Client: My target is an anti-sigma factor antagonist from Actinomycetota: MMFDLVATEPVDGVVVIAIIGELDISTAPRLREELIHRTAELKTPKIVLDLAGVDLVDPTGLGVIFEGVKRTRLRGGDLALARAEPEVRRDLEITRVIEILPVSDSVEDAIATLSGP

My starting design is a 64-residue minibinder: SKVAEIKWLVGLIIVLEKLIDLDESDEEGVDEEELKEIDEEFGRLIEKLVEELLELVEEVIREQ

Predicted starting complex, target first:
């Protein structure tokens, strides 16, 4: 398996999903199903996507991430990104995605953005 | 390459347009004003991406 999702709840009310591998058209449906599940499970979904294990994100993968932002914010929560590798971070910057979805340097910082200062 | 960047931007624009067209109002607890605000934010991103796409296409045309 070259793609995996590992979900934990290190802080009550915040789910961290570590994404491992390439996030593209062939794998994006797995992330979509996970986000649907987690946002349906929580009254006020707060989700961190940990990108440290992500080798590549294409437009389909970004689309699923934006679906997650929309789903969480519509229910009063939010979605944050953490730990993008330099190549992935560059892609997010060039496409201006980071203007909507800032990437924290650590999972802990991303959690803090969802829980306030 | 510029062609690769064009393909990437086109893909992203298509995905974002589909996301805006998705009707989320069927879910309980949906705030209609928040839905409008996030869709407008995505719309503004699409506009910026289309502008960048057109600039890249212009550059490719000039190089021919």
């Amino acid at each position: 398996m070259m793609f995996d999702l590992v979900a934990t709840e290190p802080v009550d009310g915040v789910v961290v999903i570590a994404i491992i591998g390439e996030l593209d058209i062939s794998t994006a449906p797995r992330l979509r199903e996970e986000l649907i599940h987690r946002t349906a499970e929580l009254k006020t979904p707060k989700i961190v996507l940990d990108l440290a294990g992500v080798d590549l994100v294409d437009p389909t993968g970004l689309g699923v991430i934006f679906e997650g932002v929309k789903r969480t914010r519509l229910r009063g929560g939010d979605l944050a990104l953490a730990r993008a590798e330099p190549e992935v971070r560059r892609d997010l910057e060039i496409t201006r995605v980071i203007e909507i979805l800032p990437v924290s340097d650590s999972v802990e910082d991303a959690i803090a953005t969802l829980s306030g200062p | 390459s510029k062609v690769a960047e064009i393909k990437w931007l086109v893909g992203l624009i298509i995905v974002l347009e589909k996301l805006i067209d998705l009707d989320e109002s069927d879910e309980e607890g949906v705030d209609e004003e928040e839905l409008k605000e996030i869709d407008e934010e995505f719309g503004r991103l699409i506009e910026k991406l289309v502008e960048e796409l057109l600039e890249l296409v212009e550059e490719v045309i000039r190089e021919q």

How does it sit?

Consultant: Its two helices cover a hydrophobic patch around the target's Leu62, Phe66 and Ile100, bordered by salt bridges to target Lys70, Arg71, Arg73, Arg96 and Glu99. Structures and outcomes here are all computed, with nothing measured in a lab. Each variant makes replacements in the binder and is compared with the parent sequence, the best design so far.

Client: What does Leu12Tyr + Leu45Thr + Lys48Tyr do?

Consultant: On the first helix, Leu12 touches target Leu62 and Thr95. On the second, Leu45 meets target Phe66, Arg96 and Ile100, and Lys48 meets target Arg96 and Glu99. Predicted affinity falls sharply. No reliable binding arrangement emerges, and no single replacement can be blamed.

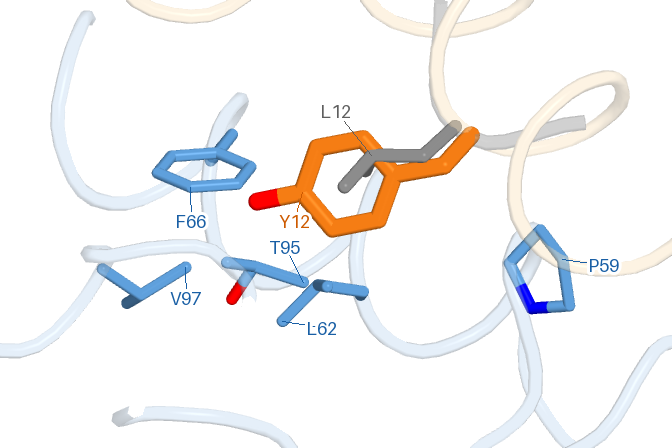
Leu12Tyr, old side chain gray and new orange, with target Leu62, Phe66 and Thr95 in blue. Throughout, dashed lines are the polar contacts of just the one model drawn; the text counts only contacts that most of the models share.

Client: And Ile38Lys?

Consultant: Ile38, on the second helix, lies against target Lys70 and Arg73. The variant ranks far lower. Its placement is uncertain, but lysine probably suffers repulsion between those positive charges.

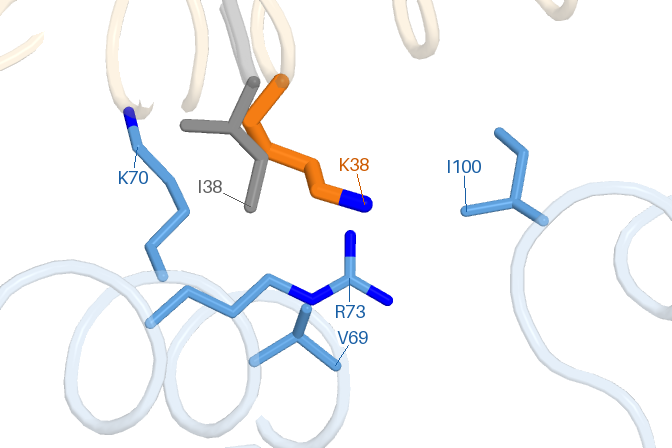
Ile38Lys beside target Lys70 and Arg73.

Client: What about Leu16Trp?

Consultant: Leu16, on the first helix, rests on target Phe66. This is expected to be a weaker binder. It cannot be placed confidently; perhaps tryptophan is too bulky here.

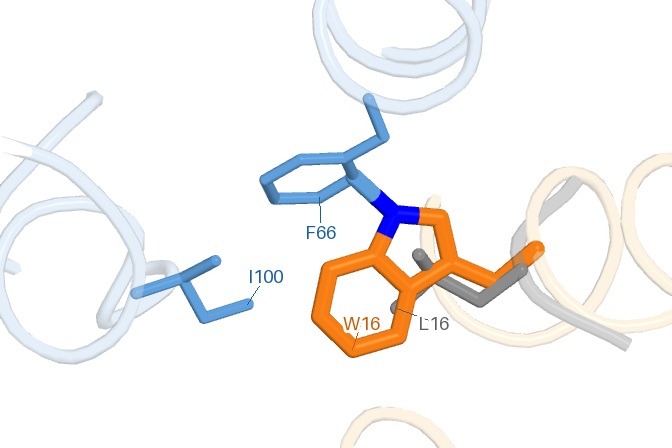
Leu16Trp with target Phe66 and Ile100.

Client: How does Trp8Phe fare?

Consultant: Trp8, on the first helix, touches target Asp58, Pro59, Leu62 and Thr95. The replacement is predicted to boost binding and enters the parent sequence. Phenylalanine keeps the same partners, so its smaller ring may simply fit better.

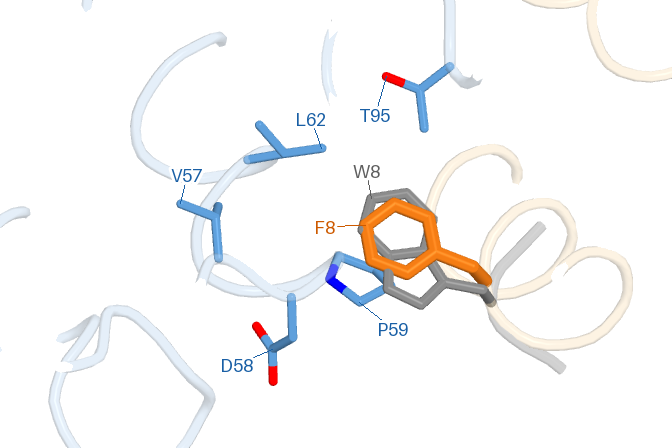
Trp8Phe among target Asp58, Pro59, Leu62 and Thr95.

Client: And Phe8Gly?

Consultant: It removes the ring that meets those target residues. Predicted affinity falls. Glycine only grazes target Pro59, and binder Leu19 loses its packing against target Lys70. Glycine probably leaves a gap and may loosen the helix.

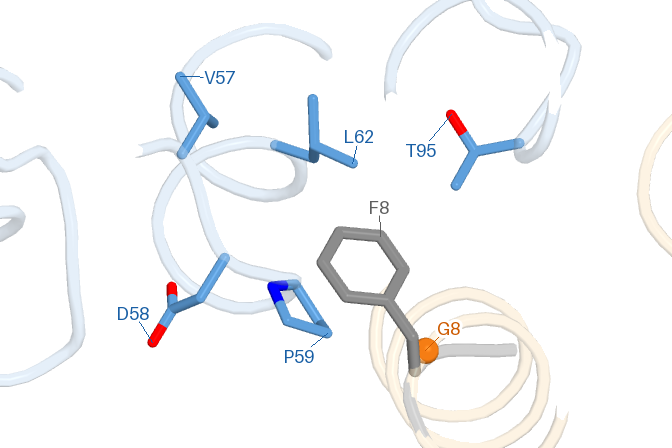
Phe8Gly with target Pro59, Leu62 and Thr95.

Client: What about Phe8Met?

Consultant: Again we start from the ring against target Asp58, Pro59, Leu62 and Thr95. The variant ranks higher and becomes the parent sequence. Methionine trades target Leu62 for Asp91, while binder Glu5 and Glu34 gain contacts with target Ile94 and Leu74, respectively. A flexible chain may follow this surface better.

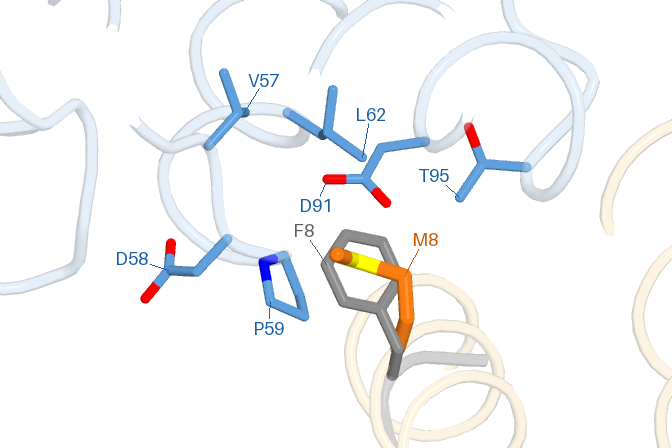
Phe8Met with target Asp58, Pro59, Asp91 and Thr95.

Client: And Met8Ala?

Consultant: Met8 spans target Asp58, Pro59, Asp91 and Thr95. The replacement is predicted to diminish binding greatly. Alanine scarcely reaches target Pro59 and Thr95, and binder Lys48 stops resting on target Arg96. Since alanine suits helices, lost packing is the likely cause.

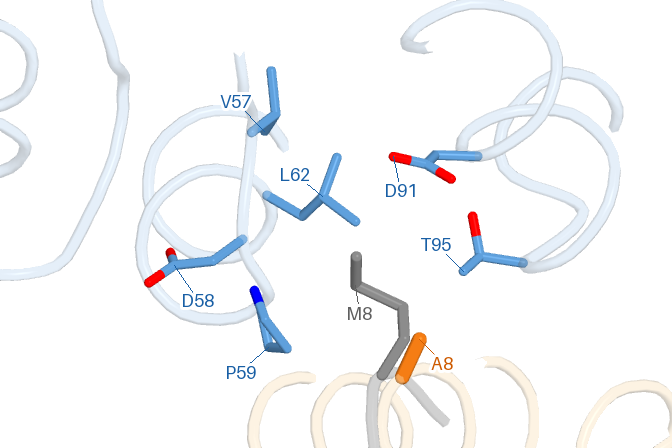
Met8Ala with target Pro59, Asp91 and Thr95.

Client: What happens with Leu19Val + Glu24Leu + Glu52Gln?

Consultant: Leu19, on the first helix, touches target Phe66, Glu67 and Lys70. Glu24, in the loop, currently has no steady partner, and Glu52, on the second helix, forms a salt bridge with target Arg96. This is expected to be a stronger binder, and all three carry forward.

Val19 meets target Gly63, Phe66 and Glu67, with a backbone hydrogen bond to Lys70. Leu24 lies against target Lys70, Arg71 and Leu74, and Gln52 hydrogen-bonds to target Arg96 and the Ile94 backbone. Added loop packing may help, but the contributions cannot be separated.

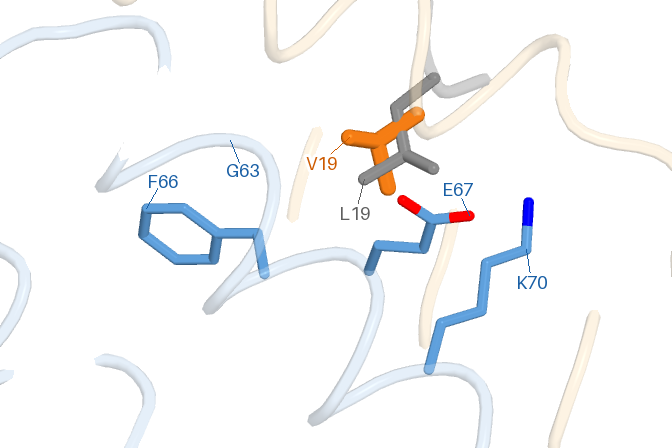
Leu19Val with target Gly63, Phe66, Glu67 and Lys70.

Client: How about Leu12Phe?

Consultant: Leu12 now touches target Leu62, Phe66 and Thr95. Predicted affinity rises, and Phe12 joins the parent sequence. The ring keeps those partners and adds target Val97, while binder Leu9 gains target Ile94. It probably fills the hydrophobic patch more completely.

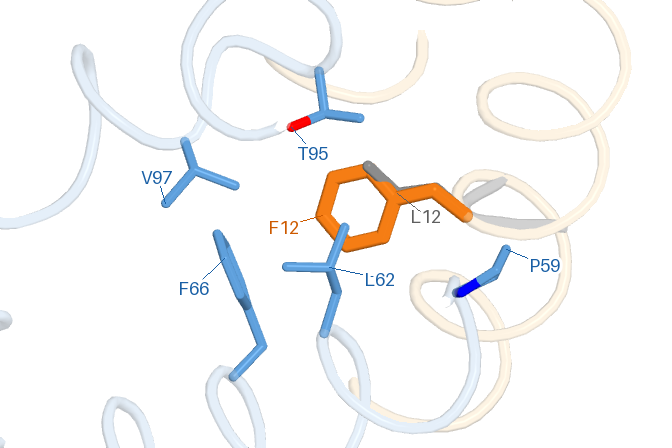
Leu12Phe among target Leu62, Phe66, Thr95 and Val97.

Client: And Leu16Arg?

Consultant: Leu16 still rests on target Phe66. The replacement is predicted to be very harmful. Arginine finds no steady partner, and binder Val15 loses target Gly63, although binder Glu5 pairs with target Arg90. Together with the tryptophan result, this suggests the site prefers a medium-sized nonpolar residue.

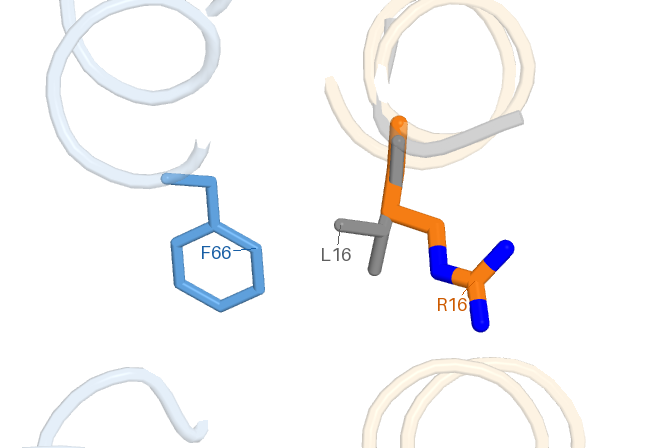
Leu16Arg with target Phe66.

Client: What does Glu34Leu do?

Consultant: Glu34, on the second helix, now only brushes target Arg73 and Leu74. The variant ranks about level, so the parent sequence stays. Leucine settles against target Leu74, but binder Glu28 loses its backbone hydrogen bond to target Arg75, possibly offsetting that.

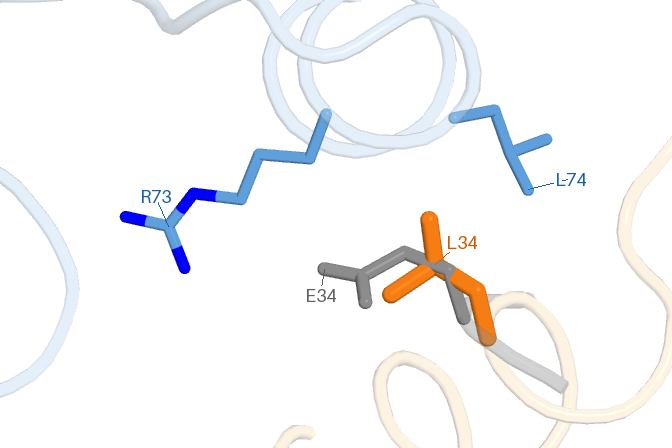
Glu34Leu beside target Arg73 and Leu74.

Client: And Val15Glu?

Consultant: Val15, on the first helix, touches target Pro59 and Gly63. The replacement is predicted to be harmless, but is not kept. Glutamate lies against target Pro59 and Thr60, perhaps leaving its charge exposed to water.

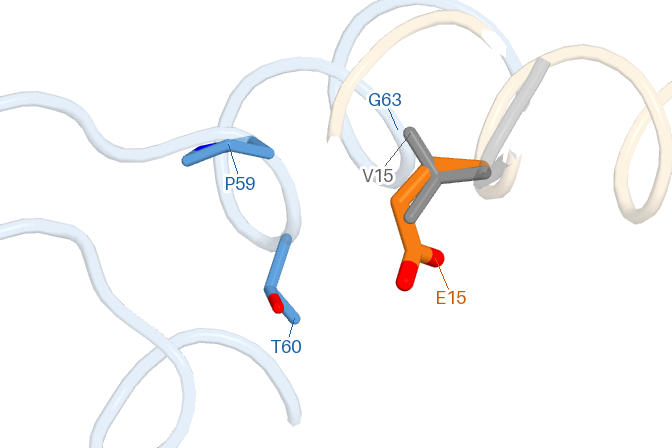
Val15Glu with target Pro59, Thr60 and Gly63.

Client: What about Asp39Glu?

Consultant: Asp39, on the second helix, forms a salt bridge with target Lys70. Predicted affinity is essentially unchanged, and Asp39 stays. Glutamate keeps the bridge and adds packing against that lysine, suggesting either length serves.

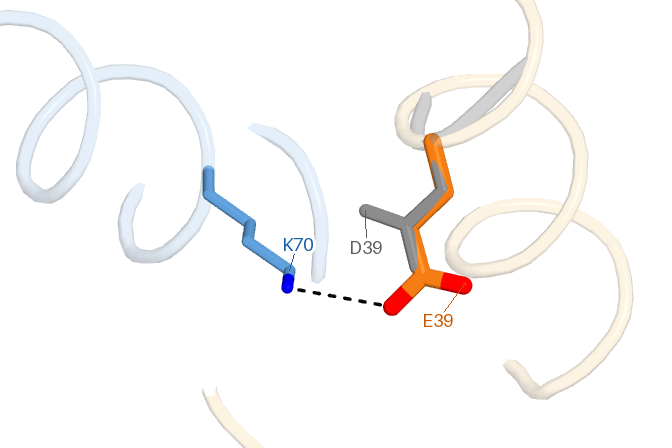
Asp39Glu beside target Lys70.

Client: And Lys36Arg?

Consultant: Lys36, on the second helix, has no steady target contact. The variant ranks about the same and is not adopted. Arginine has none either, which probably explains it.

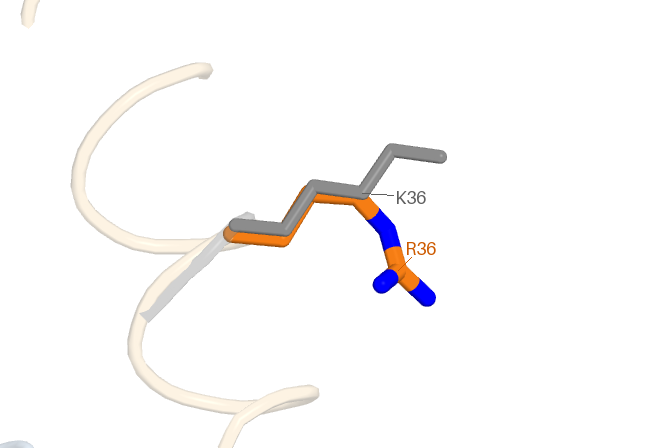
Lys36Arg, with no target residue close enough to draw.

Client: How does Lys7Thr + Phe12Leu + Asp31Gln fare?

Consultant: Lys7, on the first helix, grazes target Pro59, and Phe12 meets target Leu62, Phe66, Thr95 and Val97. Asp31, in the loop, hydrogen-bonds backbone to backbone with target Leu74. This is expected to be a weaker binder. Thr7 has no steady partner, Gln31 keeps the bond, and Leu12 loses target Val97. Binder Met8 and Leu9 also lose target Asp91 and Ile94, respectively. Given Leu12Phe's result alone, its reversal is the likeliest cause, though the others may contribute.

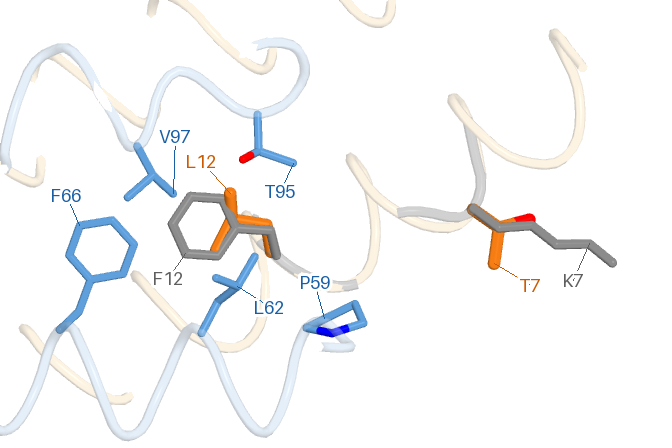
Phe12Leu and Lys7Thr with target Pro59, Leu62, Phe66 and Val97.

Client: What about Glu28Trp?

Consultant: Glu28, in the loop, makes a backbone hydrogen bond to target Arg75. Predicted affinity holds about steady, and Glu28 stays. Tryptophan leans on that arginine instead, perhaps an even trade.

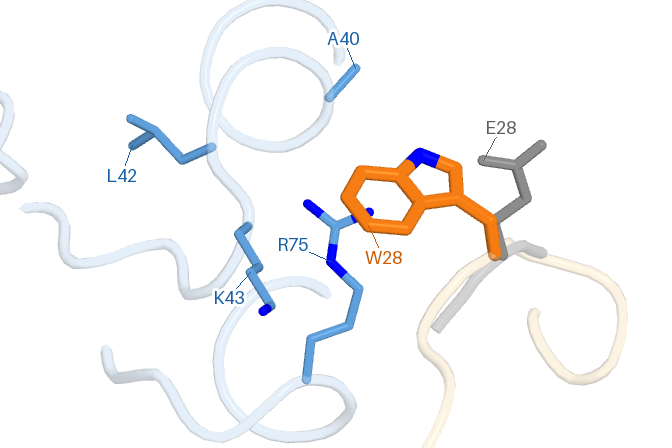
Glu28Trp with target Ala40, Leu42, Lys43 and Arg75.

Client: And Leu35Glu?

Consultant: Leu35, on the second helix, rests against target Lys70. The replacement is predicted to be neutral and is not kept. Glutamate touches target Lys70 and Leu74 and forms a salt bridge with the lysine. The cost of shedding water may cancel that gain.

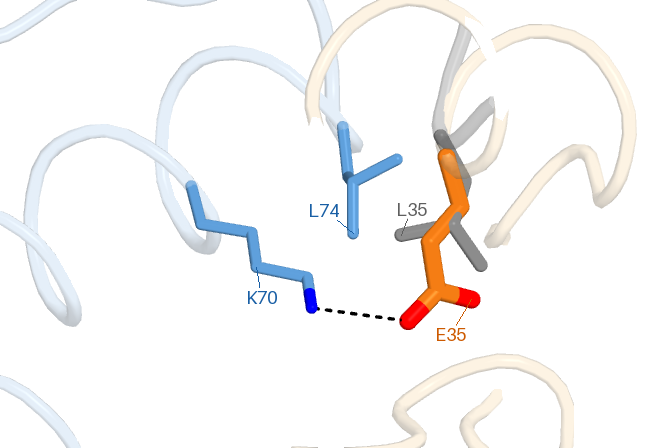
Leu35Glu beside target Lys70 and Leu74.

Client: Which design is best overall?

Consultant: The one carrying Trp8Met + Leu12Phe + Leu19Val + Glu24Leu + Glu52Gln, which ranks far higher than the start and has a confidently predicted interface: SKVAEIKMLVGFIIVLEKVIDLDLSDEEGVDEEELKEIDEEFGRLIEKLVEQLLELVEEVIREQ

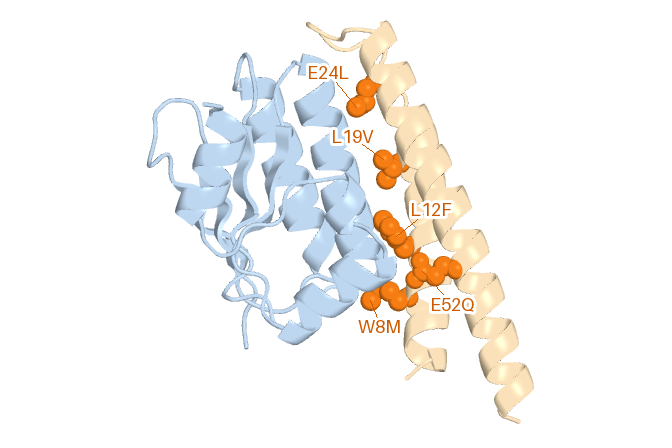
The final complex, target pale blue and binder pale orange, with side chains that differ from the start as orange spheres.

Client: So what does this target want from a binder?

Consultant: The predictions favor a well-fitted nonpolar face on the binder's first helix: flexible methionine at 8 against target Pro59 and Thr95, phenylalanine at 12 reaching target Val97, and leucine at 16 on target Phe66. Binder Val19, Leu24 and Gln52 are favored as a group.

On the second helix, isoleucine at 38 suits the stems of target Lys70 and Arg73, and either acidic residue at 39 pairs with that lysine. Binder Phe42 and Leu45 also cover target Phe66, though no variant isolates their value. Binder positions 15, 28, 34, 35 and 36 tolerate the replacements tried, without predicted gain.

The predictions argue against tiny side chains at 8, tryptophan or arginine at 16, lysine at 38 beside the target's positive charges, and the combination Leu12Tyr + Leu45Thr + Lys48Tyr.